# Mutating a nanobody against a DUF3791 protein

The target is a bacterial DUF3791 domain-containing protein: MRTNQEELEKFYIQSLDSDIINFLAEKQNMDTRLAMDIYYRSLLCKQVHNGENGIQYLDYKYLVEDLLENEEELFM

The starting nanobody, numbered sequentially along its chain, is: DVQLVESGGGLVQPGGSLRLSCAASGFTFQSYNMGWFRQAPGKEREFIGAIKWKSGSPYYAVSEKGRFTISRDNSKNTLYLQMNSLRPEDTAVYYCAAGASKSIQITPWAYDYWGQGTLVTVSS

Backbone model:
Amino acid sequence: MRTNQEELEKFYIQSLDSDIINFLAEKQNMDTRLAMDIYYRSLLCKQVHNGENGIQYLDYKYLVEDLLENEEELFM
Amino acid sequence: DVQLVESGGGLVQPGGSLRLSCAASGFTFQSYNMGWFRQAPGKEREFIGAIKWKSGSPYYAVSEKGRFTISRDNSKNTLYLQMNSLRPEDTAVYYCAAGASKSIQITPWAYDYWGQGTLVTVSS
């Protein structure tokens, strides 16, 4: 039973990763592989996976906007 | 001496509206993410939403249904919360908070400065 909750959280985070990557790619009109590389190198990704400050429970579109605003260097 | 002072709370009937203000001083207001929280009796402090320092774009807790609007006026060092279609369950002390982190944050411990709160009561 406790293992099921841990697996559900893993699936939630994996789904959140996918939503972020797909929306970033769509919003920036870029290849999904490039969006994936940018996201996985980002501070945002670390915060999502650490559960730091609860941001993993915000709408993924807000997270993408925050990435674009705060980590412009990743897009150079 | 950082200060955040909320105002605009009071008694309002269900379906009514209130506009809360938060006057800020003692820090560079435009460099901070600003947020609104509330705390009902016996409950934990709940994130309502915040507004980003650079873009000025607001973001809200998933539970919000579009009744609340956050804005800021950097020229007046003031944060606002417009609350519409108020319900009895909105009764709480409303807090203004400021965070130096560039990243968006929804947890209370992520915010560096807090106001004293303003009471909003929604009741017949």

All structures and outcomes here are computed predictions, not measurements.

## 1. S55K + I104V

The binder's S55, in CDR2, hydrogen-bonds to target E69, while I104, in CDR3, rests against target L58, Y62, L63 and D66. What happens with a lysine and a smaller valine?

Result: Predicted binding is greatly reduced, with no reliable placement of the nanobody. Neither mutation can be singled out, and the starting sequence remains the working design.

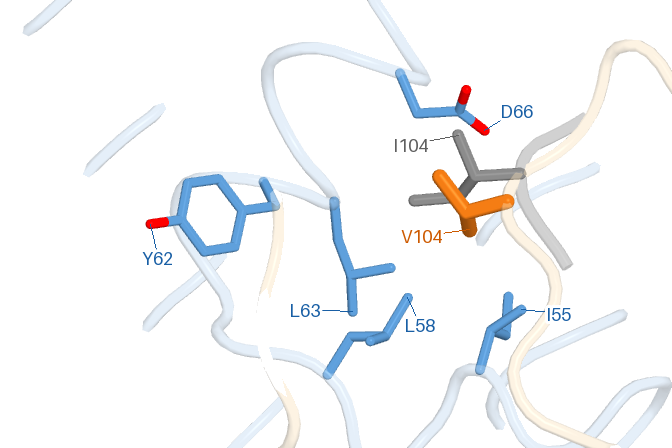
I104V beside target I55, L58, Y62, L63 and D66, with the old side chain gray, the new one orange and target residues blue. The close-ups each come from a single predicted structure, whose polar contacts are dashed; only those that persist from model to model count as bonds in the text.

## 2. S103R + I104V + W109E

In CDR3, S103 grazes target Q47, D66 and N70, and W109 grazes target N53. What if both become charged while I104, against the target's L58 patch, shrinks to valine?

Result: Predicted binding is greatly improved, and this becomes the working design. R103 forms salt bridges with target D66 and E71 and lies against N70. V104 meets target I55, L58 and D66, while E109 has no lasting contact. Arginine's reach to the acidic residues is a likely contributor, though it is not tested alone.

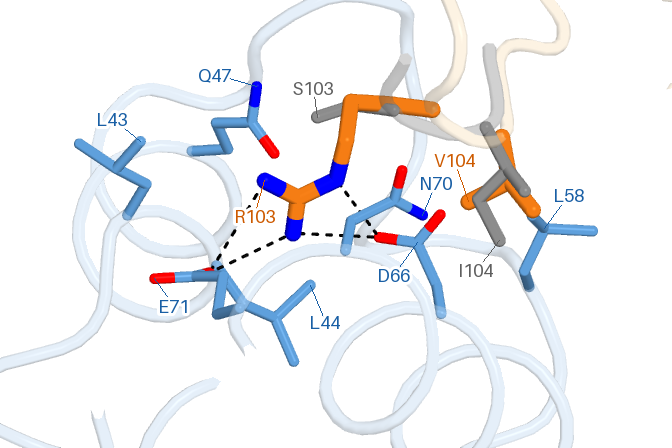
I104V and S103R near target Q47, L58, D66, N70 and E71.

## 3. I106L + T107N

The backbones of CDR3 residues I106 and T107 hydrogen-bond to that of target N53, and I106 lies against target G54 and L58. How do leucine and asparagine compare?

Result: The mutant has sharply reduced predicted binding and no dependable bound model, so it is dropped. Both original side chains branch near the backbone, which may help hold the loop extended.

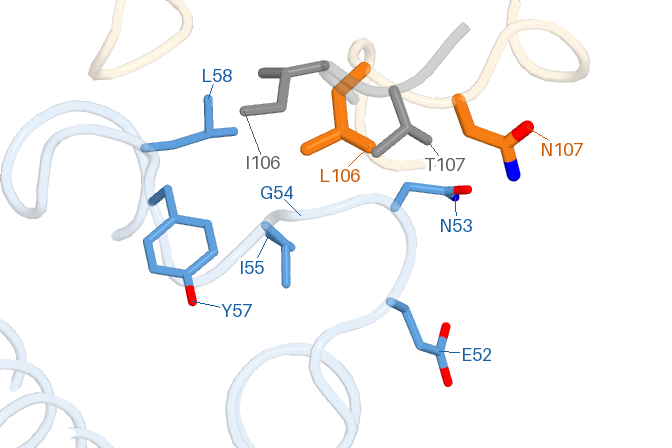
I106L and T107N beside target N53, G54, I55 and L58.

## 4. K52R + K102G + V104F

K52 in CDR2 forms salt bridges with target E65 and E69. In CDR3, the K102 backbone hydrogen-bonds to target N70, and V104 touches target I55, L58 and D66. What do arginine, glycine and phenylalanine do here?

Result: Predicted binding is strongly reduced, the complex is uncertain, and the working design stands. Phenylalanine may crowd the site, or glycine may loosen the loop.

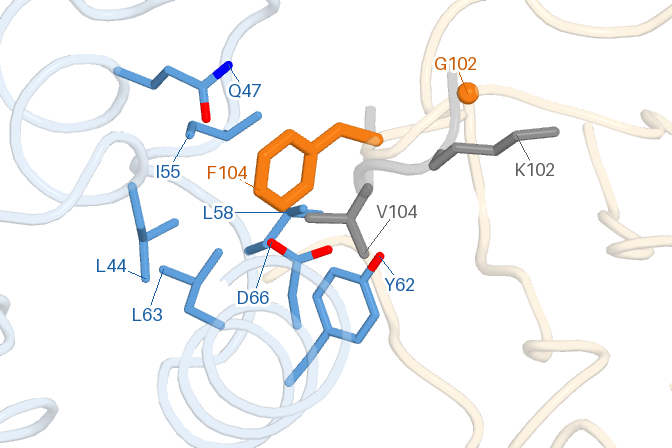
V104F and K102G with target Q47, L58, Y62, L63 and D66.

## 5. Y59Q + I106V

Y59 in CDR2 leans on target L58 and Y62, and the binder's I106 also meets L58. What follows when both side chains get smaller?

Result: Predicted binding is much reduced, with no credible docked arrangement, and neither mutation is kept. Both remove nonpolar surface that probably helps bury target L58.

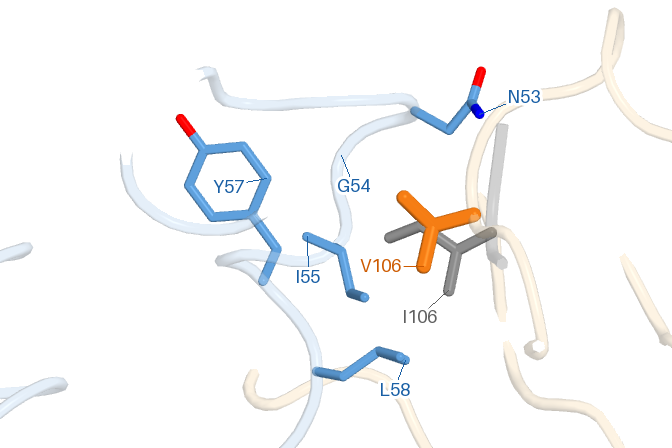
I106V next to target N53, G54, I55, Y57 and L58.

## 6. S55R + V104W + I106H

The binder's S55 now only brushes target E69, while V104 and I106 both contact target L58. How does an arginine fare alongside two aromatic rings?

Result: This mutant is set aside, with predicted binding greatly reduced and its position on the target unresolved. Tryptophan may be too bulky, and histidine too polar, for this patch.

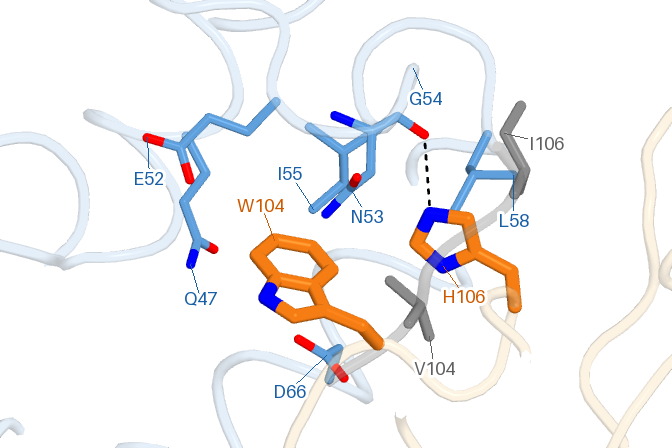
V104W and I106H among target N53, G54, I55, L58 and D66.

## 7. V104D + A110Y

In CDR3, V104 touches target I55, L58 and D66, and A110 touches target N53. What is the effect of an aspartate and a tyrosine?

Result: Predicted binding is heavily reduced, no trustworthy complex emerges, and the working design stays. Aspartate would put a negative charge beside hydrophobic residues and target D66, a plausible penalty, though tyrosine's bulk could also matter.

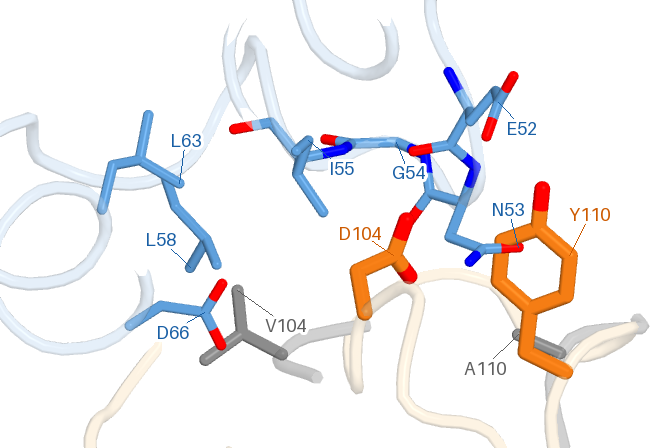
V104D and A110Y, laid onto the earlier design's pose, near target N53, I55, L58 and D66.

## 8. S55R + T107R

The binder's S55 skims target E69, and T107 holds target N53 through packing and a backbone hydrogen bond. What if both become arginine?

Result: Predicted binding is reduced, so the pair is not adopted. R55 still only skims E69, forming no salt bridge. R107 contacts target N53 and G54 and hydrogen-bonds to the G51 backbone, but N53 loses both its backbone bond to this position and its contact with binder A110. Those losses may outweigh the gains.

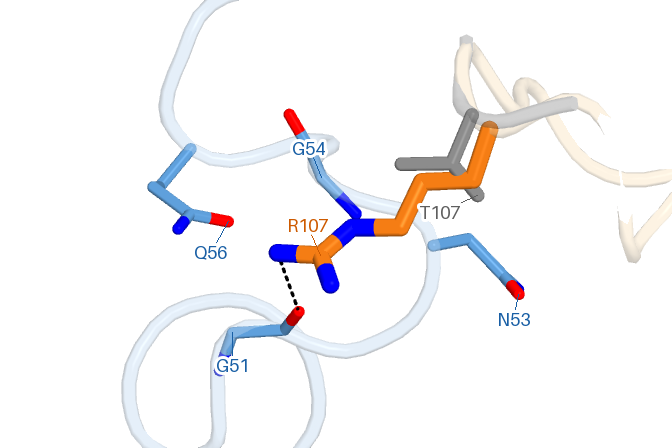
T107R beside target G51, N53, G54 and Q56.

## 9. S55R + Q105G + A110S

CDR3 residues Q105 and A110 both rest on target N53. What happens when they become glycine and serine, and binder S55, near target E69, becomes arginine?

Result: Predicted binding is greatly reduced, and the working design is retained. Without a reliable bound structure, contacts cannot explain the drop.

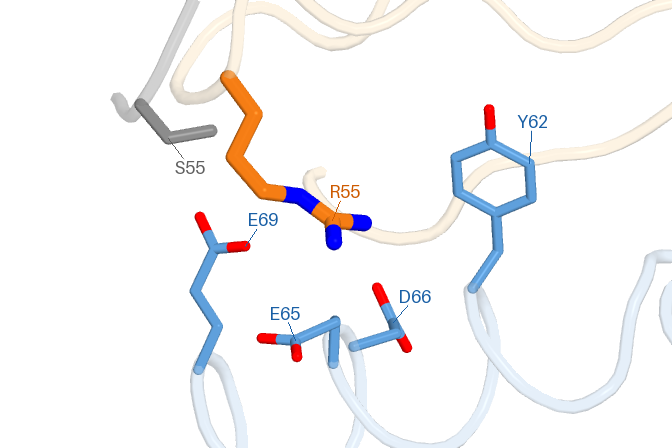
S55R near target Y62, E65, D66 and E69.

## 10. S55E + Q105K + A110G

How do glutamate, lysine and glycine fare at the same binder positions, the first near target E69 and the others against target N53?

Result: Here too predicted binding is sharply reduced, with no settled placement, and the mutant is discarded. Repulsion between the new glutamate and target E69 is one possibility, although mutants with a positive charge at 55 also fall behind.

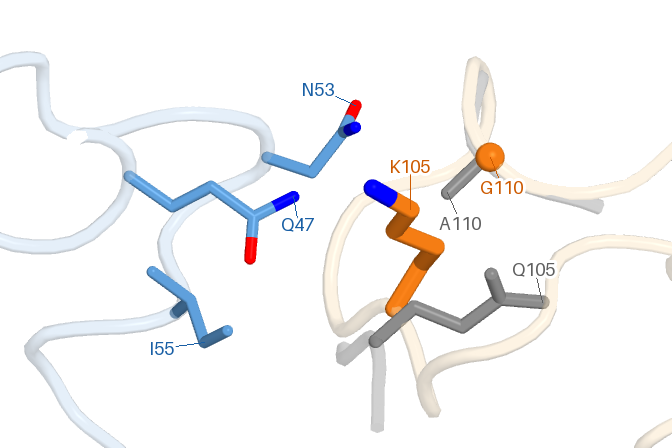
Q105K and A110G with target Q47, N53 and I55.

## 11. Q30S + V104L

Q30 in CDR1 has no persistent target contact, while the binder's V104 meets target I55, L58 and D66. What do a serine and a longer leucine bring?

Result: Predicted binding is improved, and both mutations enter the working design. L104 nestles against target L58, Y62, L63 and D66, though without valine's backbone hydrogen bond to D66. Since S30 stays out of contact, leucine's reach toward the target helix is the likelier cause.

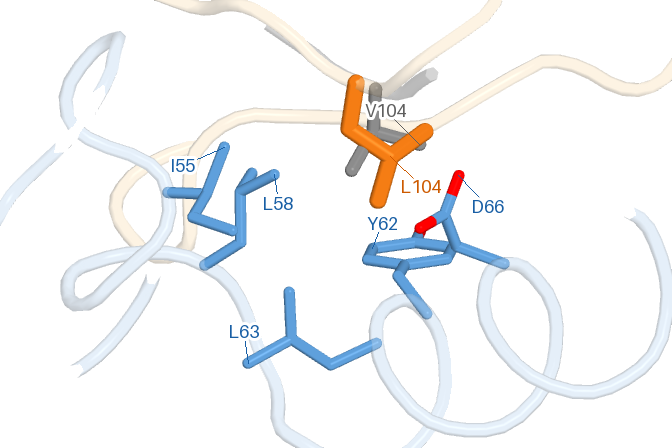
V104L among target I55, L58, Y62, L63 and D66.

## 12. Q105G + A110S

The binder's Q105 and A110 still sit against target N53. What do glycine and serine do in the current working design?

Result: The pair gives improved predicted binding and is carried forward. S110 hydrogen-bonds to N53, G105 only lightly touches target N53 and I55, and binder T107 loses its backbone bond to N53. Serine's hydroxyl plausibly suits this polar partner. Mutant 9 carries the same pair with R55, V104 and Q30, so its effect may depend on the surrounding sequence or be masked by S55R.

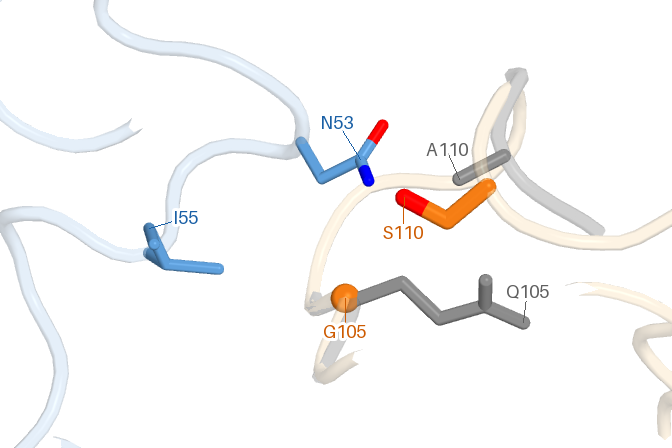
Q105G and A110S beside target N53 and I55.

## 13. Y59D + L104M + I106L

The binder's Y59, L104 and I106 all touch target L58, and the first two also touch Y62. What comes of one acidic and two hydrophobic replacements?

Result: Predicted binding is strongly reduced and the binding mode is unclear, so none is kept. Aspartate seems poorly matched to this nonpolar surface, but I106L, also present in mutant 3, may contribute.

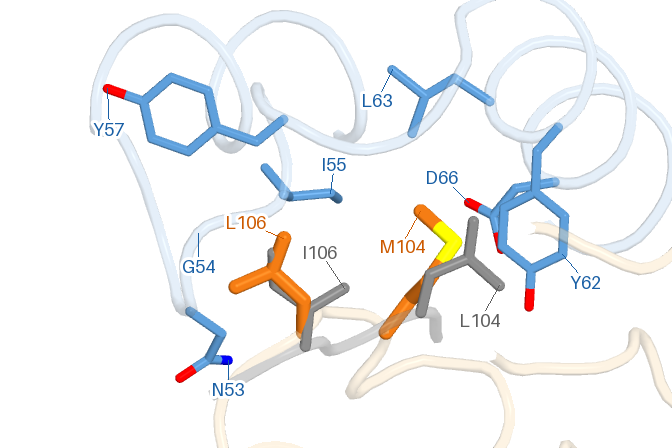
L104M and I106L near target N53, G54, Y62, L63 and D66.

## 14. K52G + R103S + G105P

Binder K52 pairs with target E65 and E69, R103 pairs with target D66 and E71, and G105 grazes target N53 and I55. What if both charges go and proline enters CDR3?

Result: With predicted binding greatly reduced and no convincing complex, the working design holds. Removing the salt bridges is a likely cause, and proline may also distort the loop.

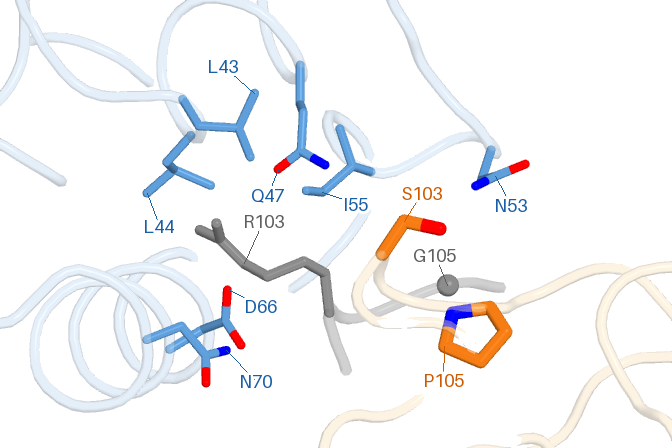
R103S and G105P with target Q47, N53, I55, D66 and N70.

## 15. I106H + S110Q

The binder's I106 lies against target G54 and L58, and S110 hydrogen-bonds to target N53. How do histidine and glutamine compare?

Result: Predicted binding is much reduced, the nanobody cannot be placed reliably, and both mutations are dropped. Histidine may fit the hydrophobic contact poorly, and glutamine may be too long to replace serine.

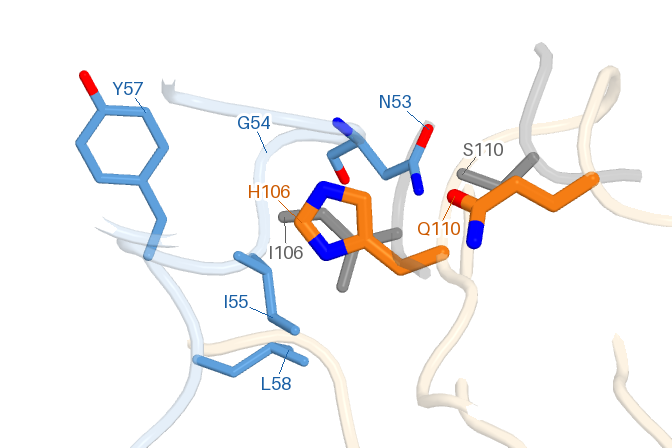
I106H and S110Q beside target N53, G54, I55, Y57 and L58.

## 16. Y59A + T107I

Binder Y59 rests on target L58 and Y62, and T107 on target N53. What happens with alanine and isoleucine?

Result: Predicted binding is greatly reduced, leaving the working design in place. I107 still meets N53, but A59 reaches only Y62. Target L58 loses binder V62 and gains F47. Binder K52 gains contact with target Y62 and D66 but loses its E65 salt bridge, and R103 leaves target N70. These shifts suggest that the tyrosine ring helps seat the nanobody, though T107I may share responsibility.

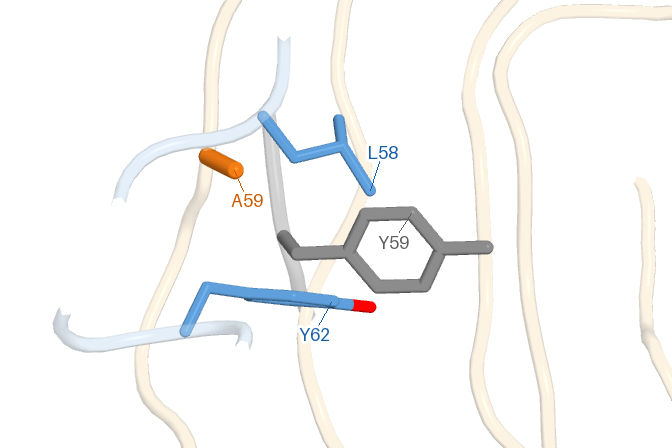
Y59A next to target L58 and Y62.

## Which design ranks highest?

Mutant 12 is the overall best, with predicted binding greatly improved over the start and a confidently modelled interface. It carries Q30S + S103R + I104L + Q105G + W109E + A110S.

Its sequence is: DVQLVESGGGLVQPGGSLRLSCAASGFTFSSYNMGWFRQAPGKEREFIGAIKWKSGSPYYAVSEKGRFTISRDNSKNTLYLQMNSLRPEDTAVYYCAAGASKRLGITPESYDYWGQGTLVTVSS

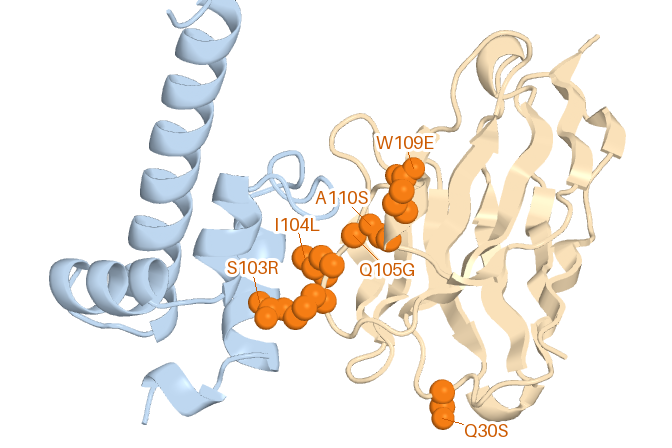
The whole final complex, with the target pale blue, the binder pale orange and side chains that differ from the start as orange spheres.

## What does this target want from a binder?

Every mutant combines mutations, so preferences at single positions are inferences. The predictions favor long, positive side chains facing the target's acidic stretch: K52 for E65 and E69, and R103 for D66 and E71.

Around target L58, Y62 and L63, they favor hydrophobic cover from an aromatic Y59, a medium aliphatic L104 and a branched I106, supported by framework V62. At target N53, they favor a backbone hydrogen bond from I106 and small neighbors: G105, T107 and a hydrogen-bonding S110.

The predictions argue against large rings or an acid at binder position 104, removing the ring at 59, replacing I106 or T107, and stripping the charges from 52 and 103. Extra positive charge is no general remedy: despite nearby target E69, every mutant with a charged residue in place of S55 has reduced predicted binding.